# Minibinder edits against a Niabella M15 family metallopeptidase

The target was an M15 family metallopeptidase from Niabella.

Target sequence: MTDNEVLAIYGSPGNTNNFTQILAPFPLVIAWDKNVLVQKLTCHKKIAQPLLNVLKDLLSTYGKKRLRELHIDYYGGLYNLRKMRGSATRWSRHSWAIAIDLDPERNLLREDHTTARFARSEYKPMIDIFYRHGFVGYGPEQDYDWMHFEIGI

Starting minibinder sequence: MSRELVRELLRLARRIRRRQRRQGGGPELSEEDYRELMRYVEEVIRLIEEEGLFEVEEMVFEGMVEDPDVRAILMAASRRDPRVHNQFFT

Predicted structure:
Amino acid sequence: MTDNEVLAIYGSPGNTNNFTQILAPFPLVIAWDKNVLVQKLTCHKKIAQPLLNVLKDLLSTYGKKRLRELHIDYYGGLYNLRKMRGSATRWSRHSWAIAIDLDPERNLLREDHTTARFARSEYKPMIDIFYRHGFVGYGPEQDYDWMHFEIGI
Amino acid sequence: MSRELVRELLRLARRIRRRQRRQGGGPELSEEDYRELMRYVEEVIRLIEEEGLFEVEEMVFEGMVEDPDVRAILMAASRRDPRVHNQFFT
């Protein structure tokens, strides 16, 4: 989606009136504080059901044990009001709470498919689940920022 | 120079991690190491955010990709300061 399409569908970046909480069907590990779990996630109202469906399918496909082993349950953030890196004018899609980061430690911003964990074949079902529910990943689309998944519709 | 600041940061992170391994410890930062590291990290973040020196950000990311010790130490710092998480792990 273009930035103009995002503005038209999702409204202004940073407008917390457009947000809601969902209850994930499994606890996620806070990637920057591994002793802390989160299960209530704040996201844009319009992606709440699609995101919940992703999380449900992840659980049914992998199970809790396998999710932890693969670090798919490592929460890297969702809402964050900020500009895109390298831009003074473009808002990060996290500013609308329509993008989720998973496992940033193993999927650093600058990593491509040769080193990023989510590029490995065992993660193909996870990526397919996101795409099935209308999300896109920057990894498959750009071979960059493999942690990042955002609404594509 | 801003490049030298990043090189000093990367050297410090590697030095901290090598010391931790010699002592059999994980990457958790002592208070002394955390304060020393954050002096550099705060200035690097300031250069990126306030002065738009994105080559500095690129150098830090290259260091983390190339060196697991740098990555581990910056991840440990991110546990204590959301600015580090926001800058380098989002």
């Amino acid at each position: 989606m273009t930035d103009n399409e995002v503005l038209a569908i999702y409204g202004s970046p940073g407008n917390t009136n457009n947000f809601t909480q969902i209850l994930a069907p499994f606890p996620l590990v806070i990637a920057w504080d591994k002793n802390v779990l989160v299960q209530k996630l704040t996201c844009h109202k319009k992606i709440a059901q699609p995101l919940l469906n992703v999380l449900k399918d992840l659980l049914s496909t992998y199970g809790k044990k396998r999710l932890r082993e693969l670090h798919i349950d490592y929460y890297g953030g969702l809402y964050n009001l900020r500009k895109m890196r390298g831009s003074a004018t473009r808002w990060s899609r996290h500013s609308w709470a329509i993008a989720i980061d998973l496992d940033p430690e193993r999927n650093l911003l600058r990593e491509d498919h040769t080193t990023a964990r989510f590029a490995r074949s065992e993660y193909k079902p996870m990526i397919d689940i996101f795409y099935r529910h209308g999300f896109v990943g920057y990894g498959p689309e750009q071979d960059y920022d493999w942690m990042h998944f955002e609404i594509g519709i | 120079m801003s490049r030298e600041l990043v090189r000093e940061l990367l050297r410090l992170a590697r030095r901290i991690r090598r010391r931790q391994r010699r002592q059999g410890g994980g990457p958790e930062l002592s208070e002394e190491d955390y304060r020393e590291l954050m002096r550099y990290v705060e200035e690097v973040i300031r250069l990126i955010e306030e002065e738009g020196l994105f080559e500095v950000e690129e150098m830090v990311f290259e260091g983390m990709v190339e060196d697991p010790d740098v990555r581990a130490i910056l991840m440990a710092a991110s546990r204590r300061d959301p600015r580090v998480h926001n800058q380098f792990f989002t």

All structures and effects on binding described here were computed, and none was measured.

## Arg71Tyr and Thr90Tyr

The variant pairing Arg71Tyr with Thr90Tyr underperformed in silico, so the starting design remained the parent sequence. In binder helix 4, Arg71 had formed a salt bridge with target Glu111, hydrogen-bonded to the Glu105 backbone and rested against Leu108. The binder's terminal Thr90 had hydrogen-bonded to target Arg82 and Arg85. The variant could not be placed reliably, and either tyrosine may have disrupted these polar contacts.

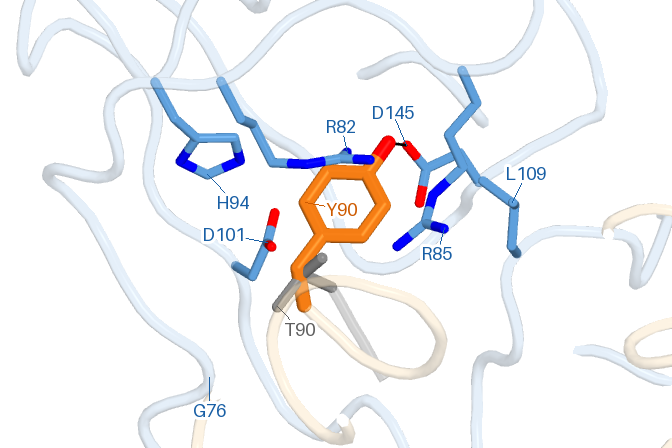
Thr90Tyr, with the old side chain in gray, the new one in orange and target residues, including Arg82 and Arg85, in blue. Here and below, any dashes link polar atoms that lie close in one sampled model; the text goes by what most predictions agree on, which may be fewer bonds.

## Arg79Ala

With Arg79Ala, the design was expected to be a stronger binder, and it became the parent sequence. Arg79, in binder helix 4, had lain against target Trp32 but also close to the positive charge of Lys34. Alanine only grazed Trp32, which suggests that relief from charge repulsion outweighed the lost packing.

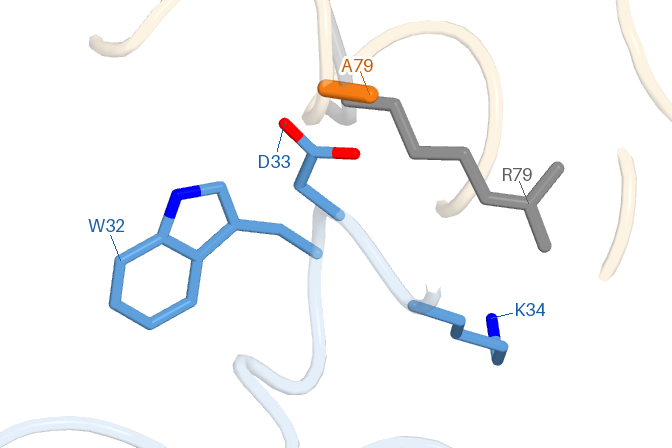
Arg79Ala beside target Trp32, Asp33 and Lys34.

## Phe54Ala, Asn86Tyr and Phe88Asn

Together, Phe54Ala, Asn86Tyr and Phe88Asn underperformed badly in silico and were dropped. Phe54, in binder helix 3, had covered target Gly86. In helix 5, binder Asn86 had hydrogen-bonded to target Asn80, with backbone hydrogen bonds to Arg82 and Arg85, while binder Phe88 had made only glancing contact. Removing both phenylalanines may have cost packing, but no dependable model of the complex emerged to show this.

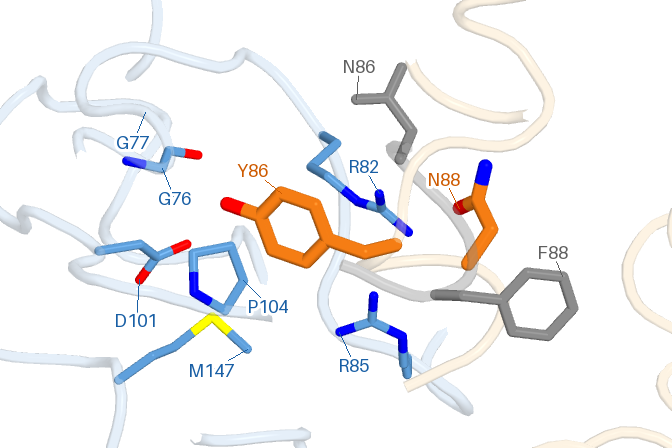
Asn86Tyr and Phe88Asn laid onto the earlier design's pose, near target Gly76, Arg82, Arg85 and Pro104.

## Ala72Tyr

Ala72Tyr left predicted binding about the same and was not kept. At this helix 4 position, both side chains merely brushed target Glu105, so the ring added little to the interface. Elsewhere, binder Thr90 lost its backbone hydrogen bond to target Arg85.

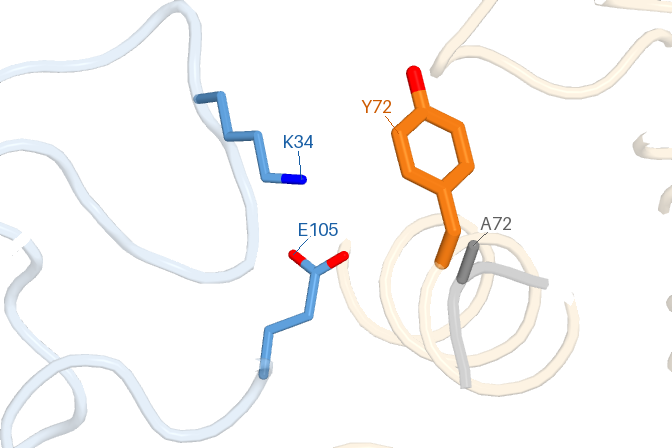
Ala72Tyr with target Lys34 and Glu105.

## Phe61Lys

The Phe61Lys variant was expected to be a much weaker binder and was discarded. Phe61, in binder helix 3, had nestled against target Leu109 and Arg110. The variant's position on the target was uncertain, but replacing a hydrophobic ring with a positive charge beside an arginine was plausibly unfavorable.

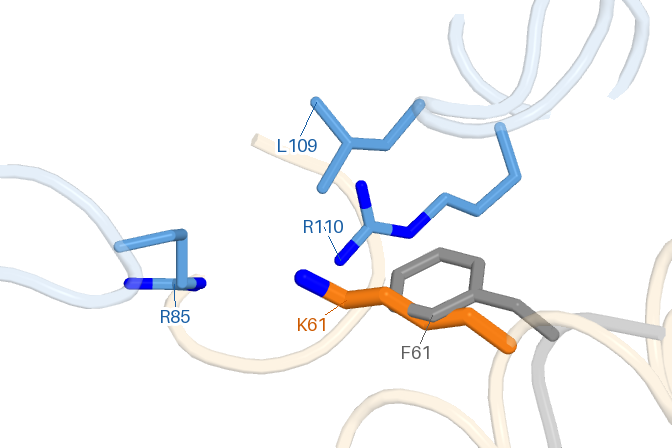
Phe61Lys with target Arg85, Leu109 and Arg110.

## Phe89Tyr

Phe89Tyr underperformed the parent sequence in silico and was set aside. This helix 5 ring still met target Pro104 and Leu108 and now reached Glu105, but binder His85 lost its hydrogen bond to the backbone of target Gly76. Accommodating the hydroxyl may have nudged the helix.

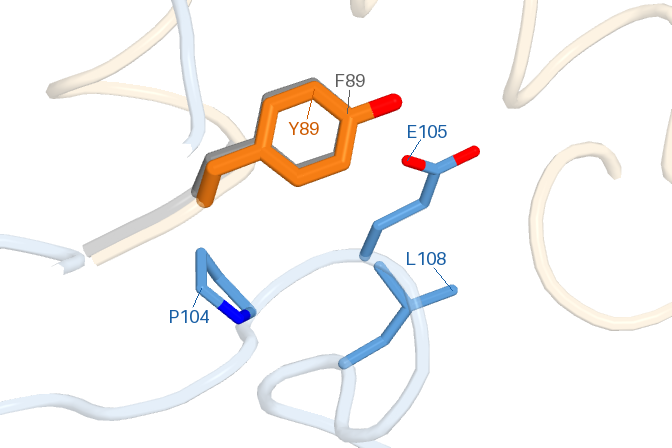
Phe89Tyr near target Pro104, Glu105 and Leu108.

## Val65Arg, Ala79Leu and Asn86Asp

A far weaker binder was expected from Val65Arg, Ala79Leu and Asn86Asp, and the parent sequence stood. Binder Val65, in helix 3, had leaned on target Glu111, Ala79 had skimmed target Trp32, and Asn86 had hydrogen-bonded to target Asn80, Arg82 and Arg85. Although the new charges looked complementary to the target's, no convincing bound arrangement was found. The old contacts did not explain the result.

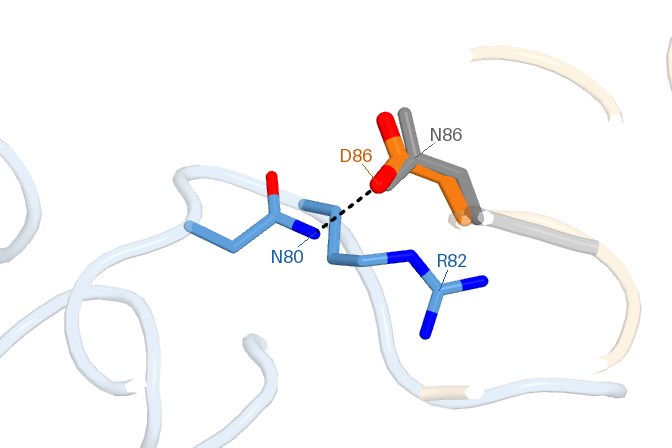
Asn86Asp with target Asn80 and Arg82.

## Arg71Gln

Arg71Gln underperformed in silico and was not carried forward. Glutamine preserved the packing against target Glu105 and the hydrogen bond to its backbone, but lost the contact with Leu108 and the salt bridge to Glu111. Arginine's reach, its charge or both apparently mattered in this parent sequence.

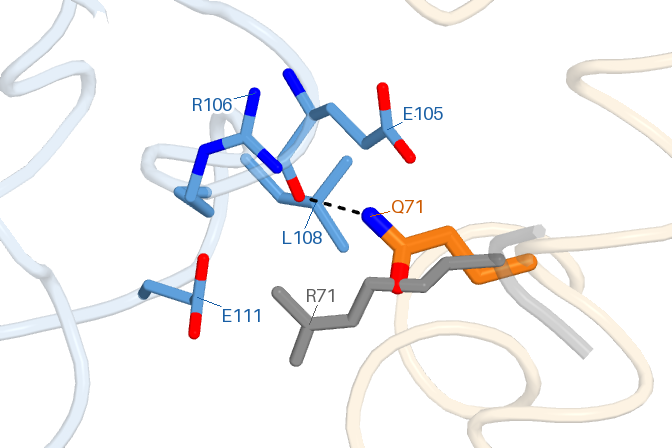
Arg71Gln among target Glu105, Arg106, Leu108 and Glu111.

## Arg71His, Met75Ile and Ala79Phe

The helix 4 edits Arg71His, Met75Ile and Ala79Phe underperformed by a wide margin in silico and were dropped. They replaced an arginine that had reached target Glu105, Leu108 and Glu111, a methionine lying across Trp32 and Glu105, and an alanine beside Trp32. Lost reach or crowding could have been responsible, but the modelled complex was too uncertain to tell.

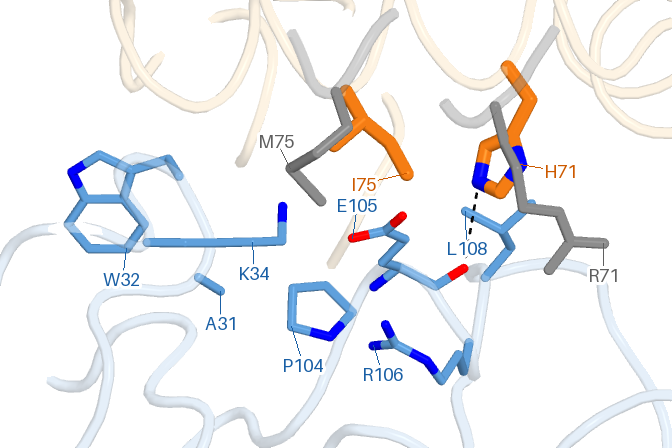
Arg71His and Met75Ile with target Trp32, Glu105, Leu108 and their neighbors.

## Phe61Ile and Asn86Phe

Combining Phe61Ile with Asn86Phe gave a variant that outperformed the parent sequence in silico and replaced it. Binder Ile61 stayed against target Arg110 but left Leu109. Binder Phe86 gave up hydrogen bonds to target Asn80 and Arg85, kept the backbone bond to Arg82, and settled against Trp32.

Elsewhere, binder Val65 and His85 gained packing with target Leu108 and Gly76, respectively. The binder lost Arg71's salt bridge, Phe89's contact with target Pro104 and a hydrogen bond from Thr90 to target Arg82. Aromatic packing against the tryptophan may have offset these losses, though neither edit was tested alone.

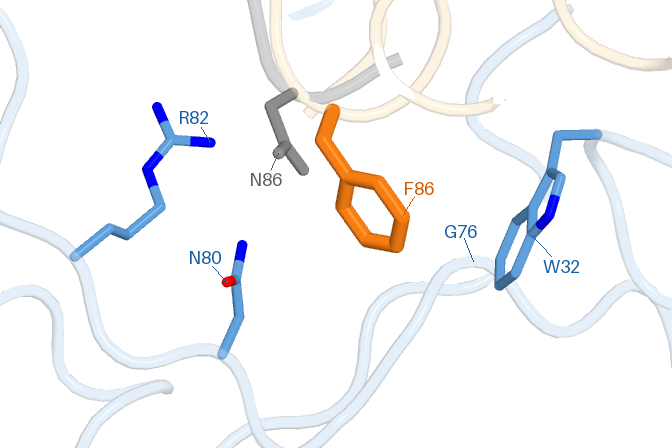
Asn86Phe with target Trp32, Gly76, Asn80 and Arg82.

## His85Phe

His85Phe was expected to make a stronger binder and was carried forward. The helix 5 histidine had touched target Trp32 and Gly76 and hydrogen-bonded to the Gly76 backbone. Phenylalanine gave up that bond but extended the packing to target Ala31 and Pro104, suggesting that this largely nonpolar patch suited a hydrophobic ring. Binder Thr90 also regained its hydrogen bond to target Arg82 and met Pro104, while binder Phe89 reached target Glu105.

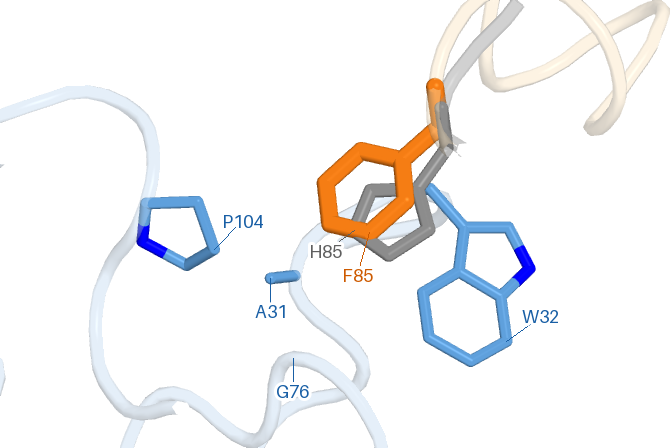
His85Phe among target Ala31, Trp32, Gly76 and Pro104.

## Phe85Leu and Phe86Thr

Phe85Leu with Phe86Thr underperformed in silico, so both phenylalanines stayed. Binder Leu85 reached only Trp32 of the target patch, while Thr86 left that tryptophan and made backbone hydrogen bonds to target Arg82 and Arg85. Binder Ala79 lost a backbone hydrogen bond with the same tryptophan, and Pro82 lost its packing there. The smaller side chains probably covered this surface less well.

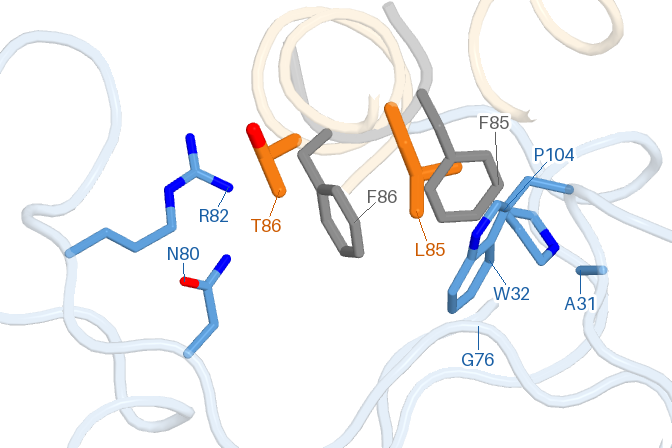
Phe85Leu and Phe86Thr with target Ala31, Trp32, Gly76, Arg82 and Pro104.

## Gln87Lys

In silico, Gln87Lys roughly matched the parent sequence, which was retained. Both helix 5 residues made a backbone hydrogen bond to target Arg85, an interaction that probably depended little on the side chain.

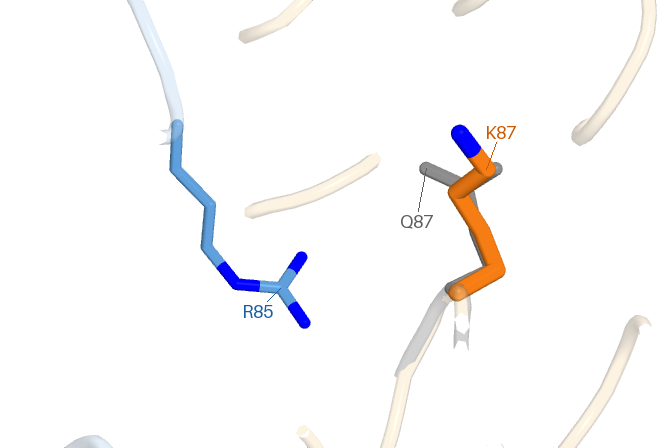
Gln87Lys beside target Arg85.

## Phe86Asp and Gln87Ala

The variant carrying Phe86Asp and Gln87Ala was expected to be a weaker binder and was not adopted. Binder Asp86 gained a salt bridge to target Arg82 and hydrogen bonds to Asn80 and Arg85, but no longer touched Trp32. Binder Ala87 kept its backbone bond to target Arg85. The new polar contacts seemed not to replace the aromatic packing, although the alanine may also have contributed.

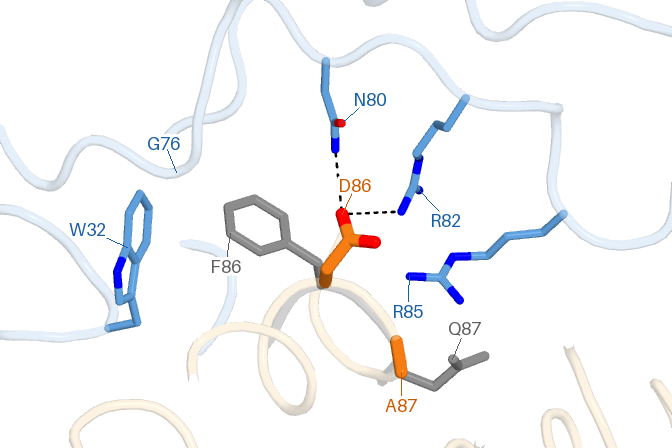
Phe86Asp and Gln87Ala with target Trp32, Asn80, Arg82 and Arg85.

## Gln23Arg, Phe54Tyr and Met64Ile

Gln23Arg, Phe54Tyr and Met64Ile jointly outperformed the parent sequence in silico, and all were kept. Position 23, in binder helix 1, had no lasting target contact before or after. In helix 3, Tyr54 lay against target Gly86, which Phe54 had no longer held steadily, while Ile64 loosened the methionine's contact with target Leu108.

Binder Ile61 shifted from target Arg110 to Arg85 and Leu109, and binder Glu57 gained packing against target Arg85. Binder Val65 left target Glu111, and Arg71 lost its hydrogen bond to target Glu105. Helix 3 may have seated better, but no single edit could be credited.

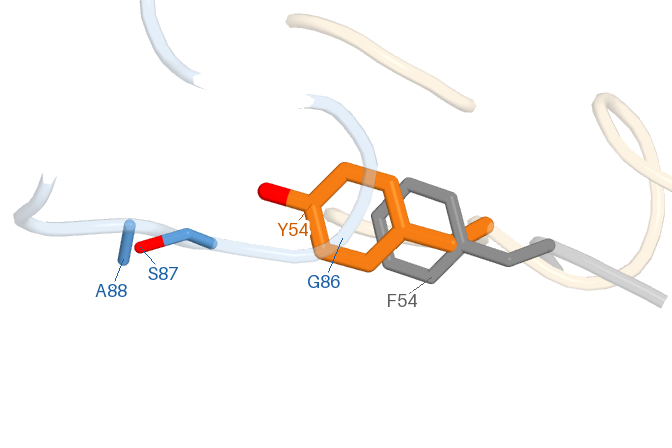
Phe54Tyr near target Gly86, Ser87 and Ala88.

## Ser2Asp

Ser2Asp made no appreciable difference in silico and was left out. Neither residue at this helix 1 position maintained contact with the target, consistent with the neutral result.

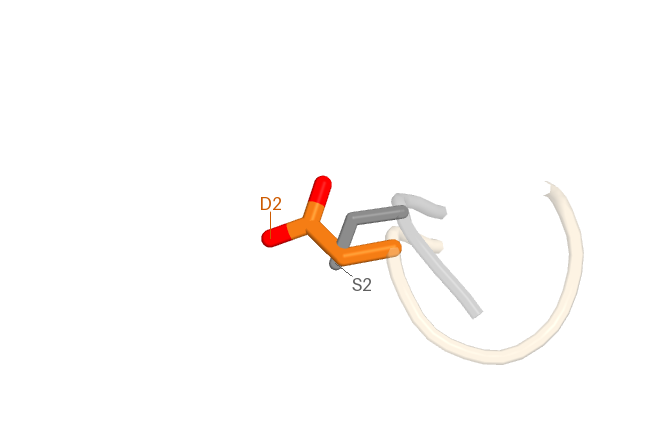
Ser2Asp, with no target residue close enough to be drawn.

## What the target wants from a binder

The best design carried Gln23Arg, Phe54Tyr, Phe61Ile, Met64Ile, Arg79Ala, His85Phe and Asn86Phe. It was expected to be a much stronger binder than the start, and its interface was modelled with confidence.

Final sequence: MSRELVRELLRLARRIRRRQRRRGGGPELSEEDYRELMRYVEEVIRLIEEEGLYEVEEMVIEGIVEDPDVRAILMAASARDPRVFFQFFT

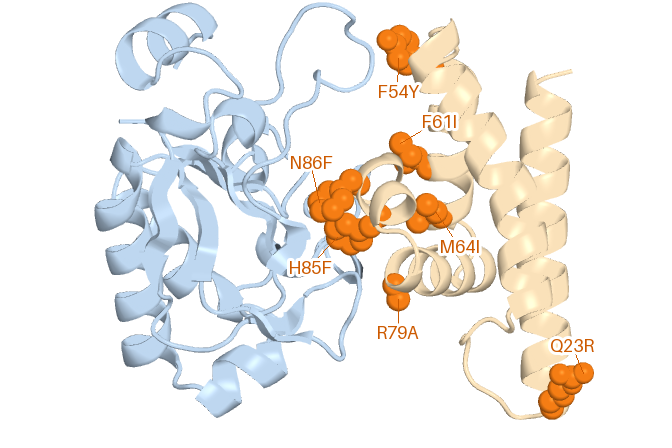
The whole final complex, with the target in pale blue, the binder in pale orange and side chains that differ from the start as orange spheres.

The predictions favored hydrophobic coverage around target Trp32, supplied by binder Phe85, Phe86 and Pro82. Nearby, they preferred a small, neutral alanine to arginine at binder position 79.

Along helix 3, the favored design placed Tyr54 on target Gly86, with nonpolar Ile61 and Val65 against target Leu109 and Leu108. Binder Glu57 and Glu58, never edited, formed salt bridges with target Arg85 and Arg110. The long side chains of binder Arg71 and Met75 reached target Leu108 and Glu105, while binder Gln87 and Thr90 held the target's Arg82–Arg85 stretch through backbone hydrogen bonds.

Single edits argued against lysine at binder position 61, glutamine at 71 and tyrosine at 89. Less directly, combined edits argued against trading the rings at 85 and 86 for smaller or polar residues, even when these gained hydrogen bonds or a salt bridge.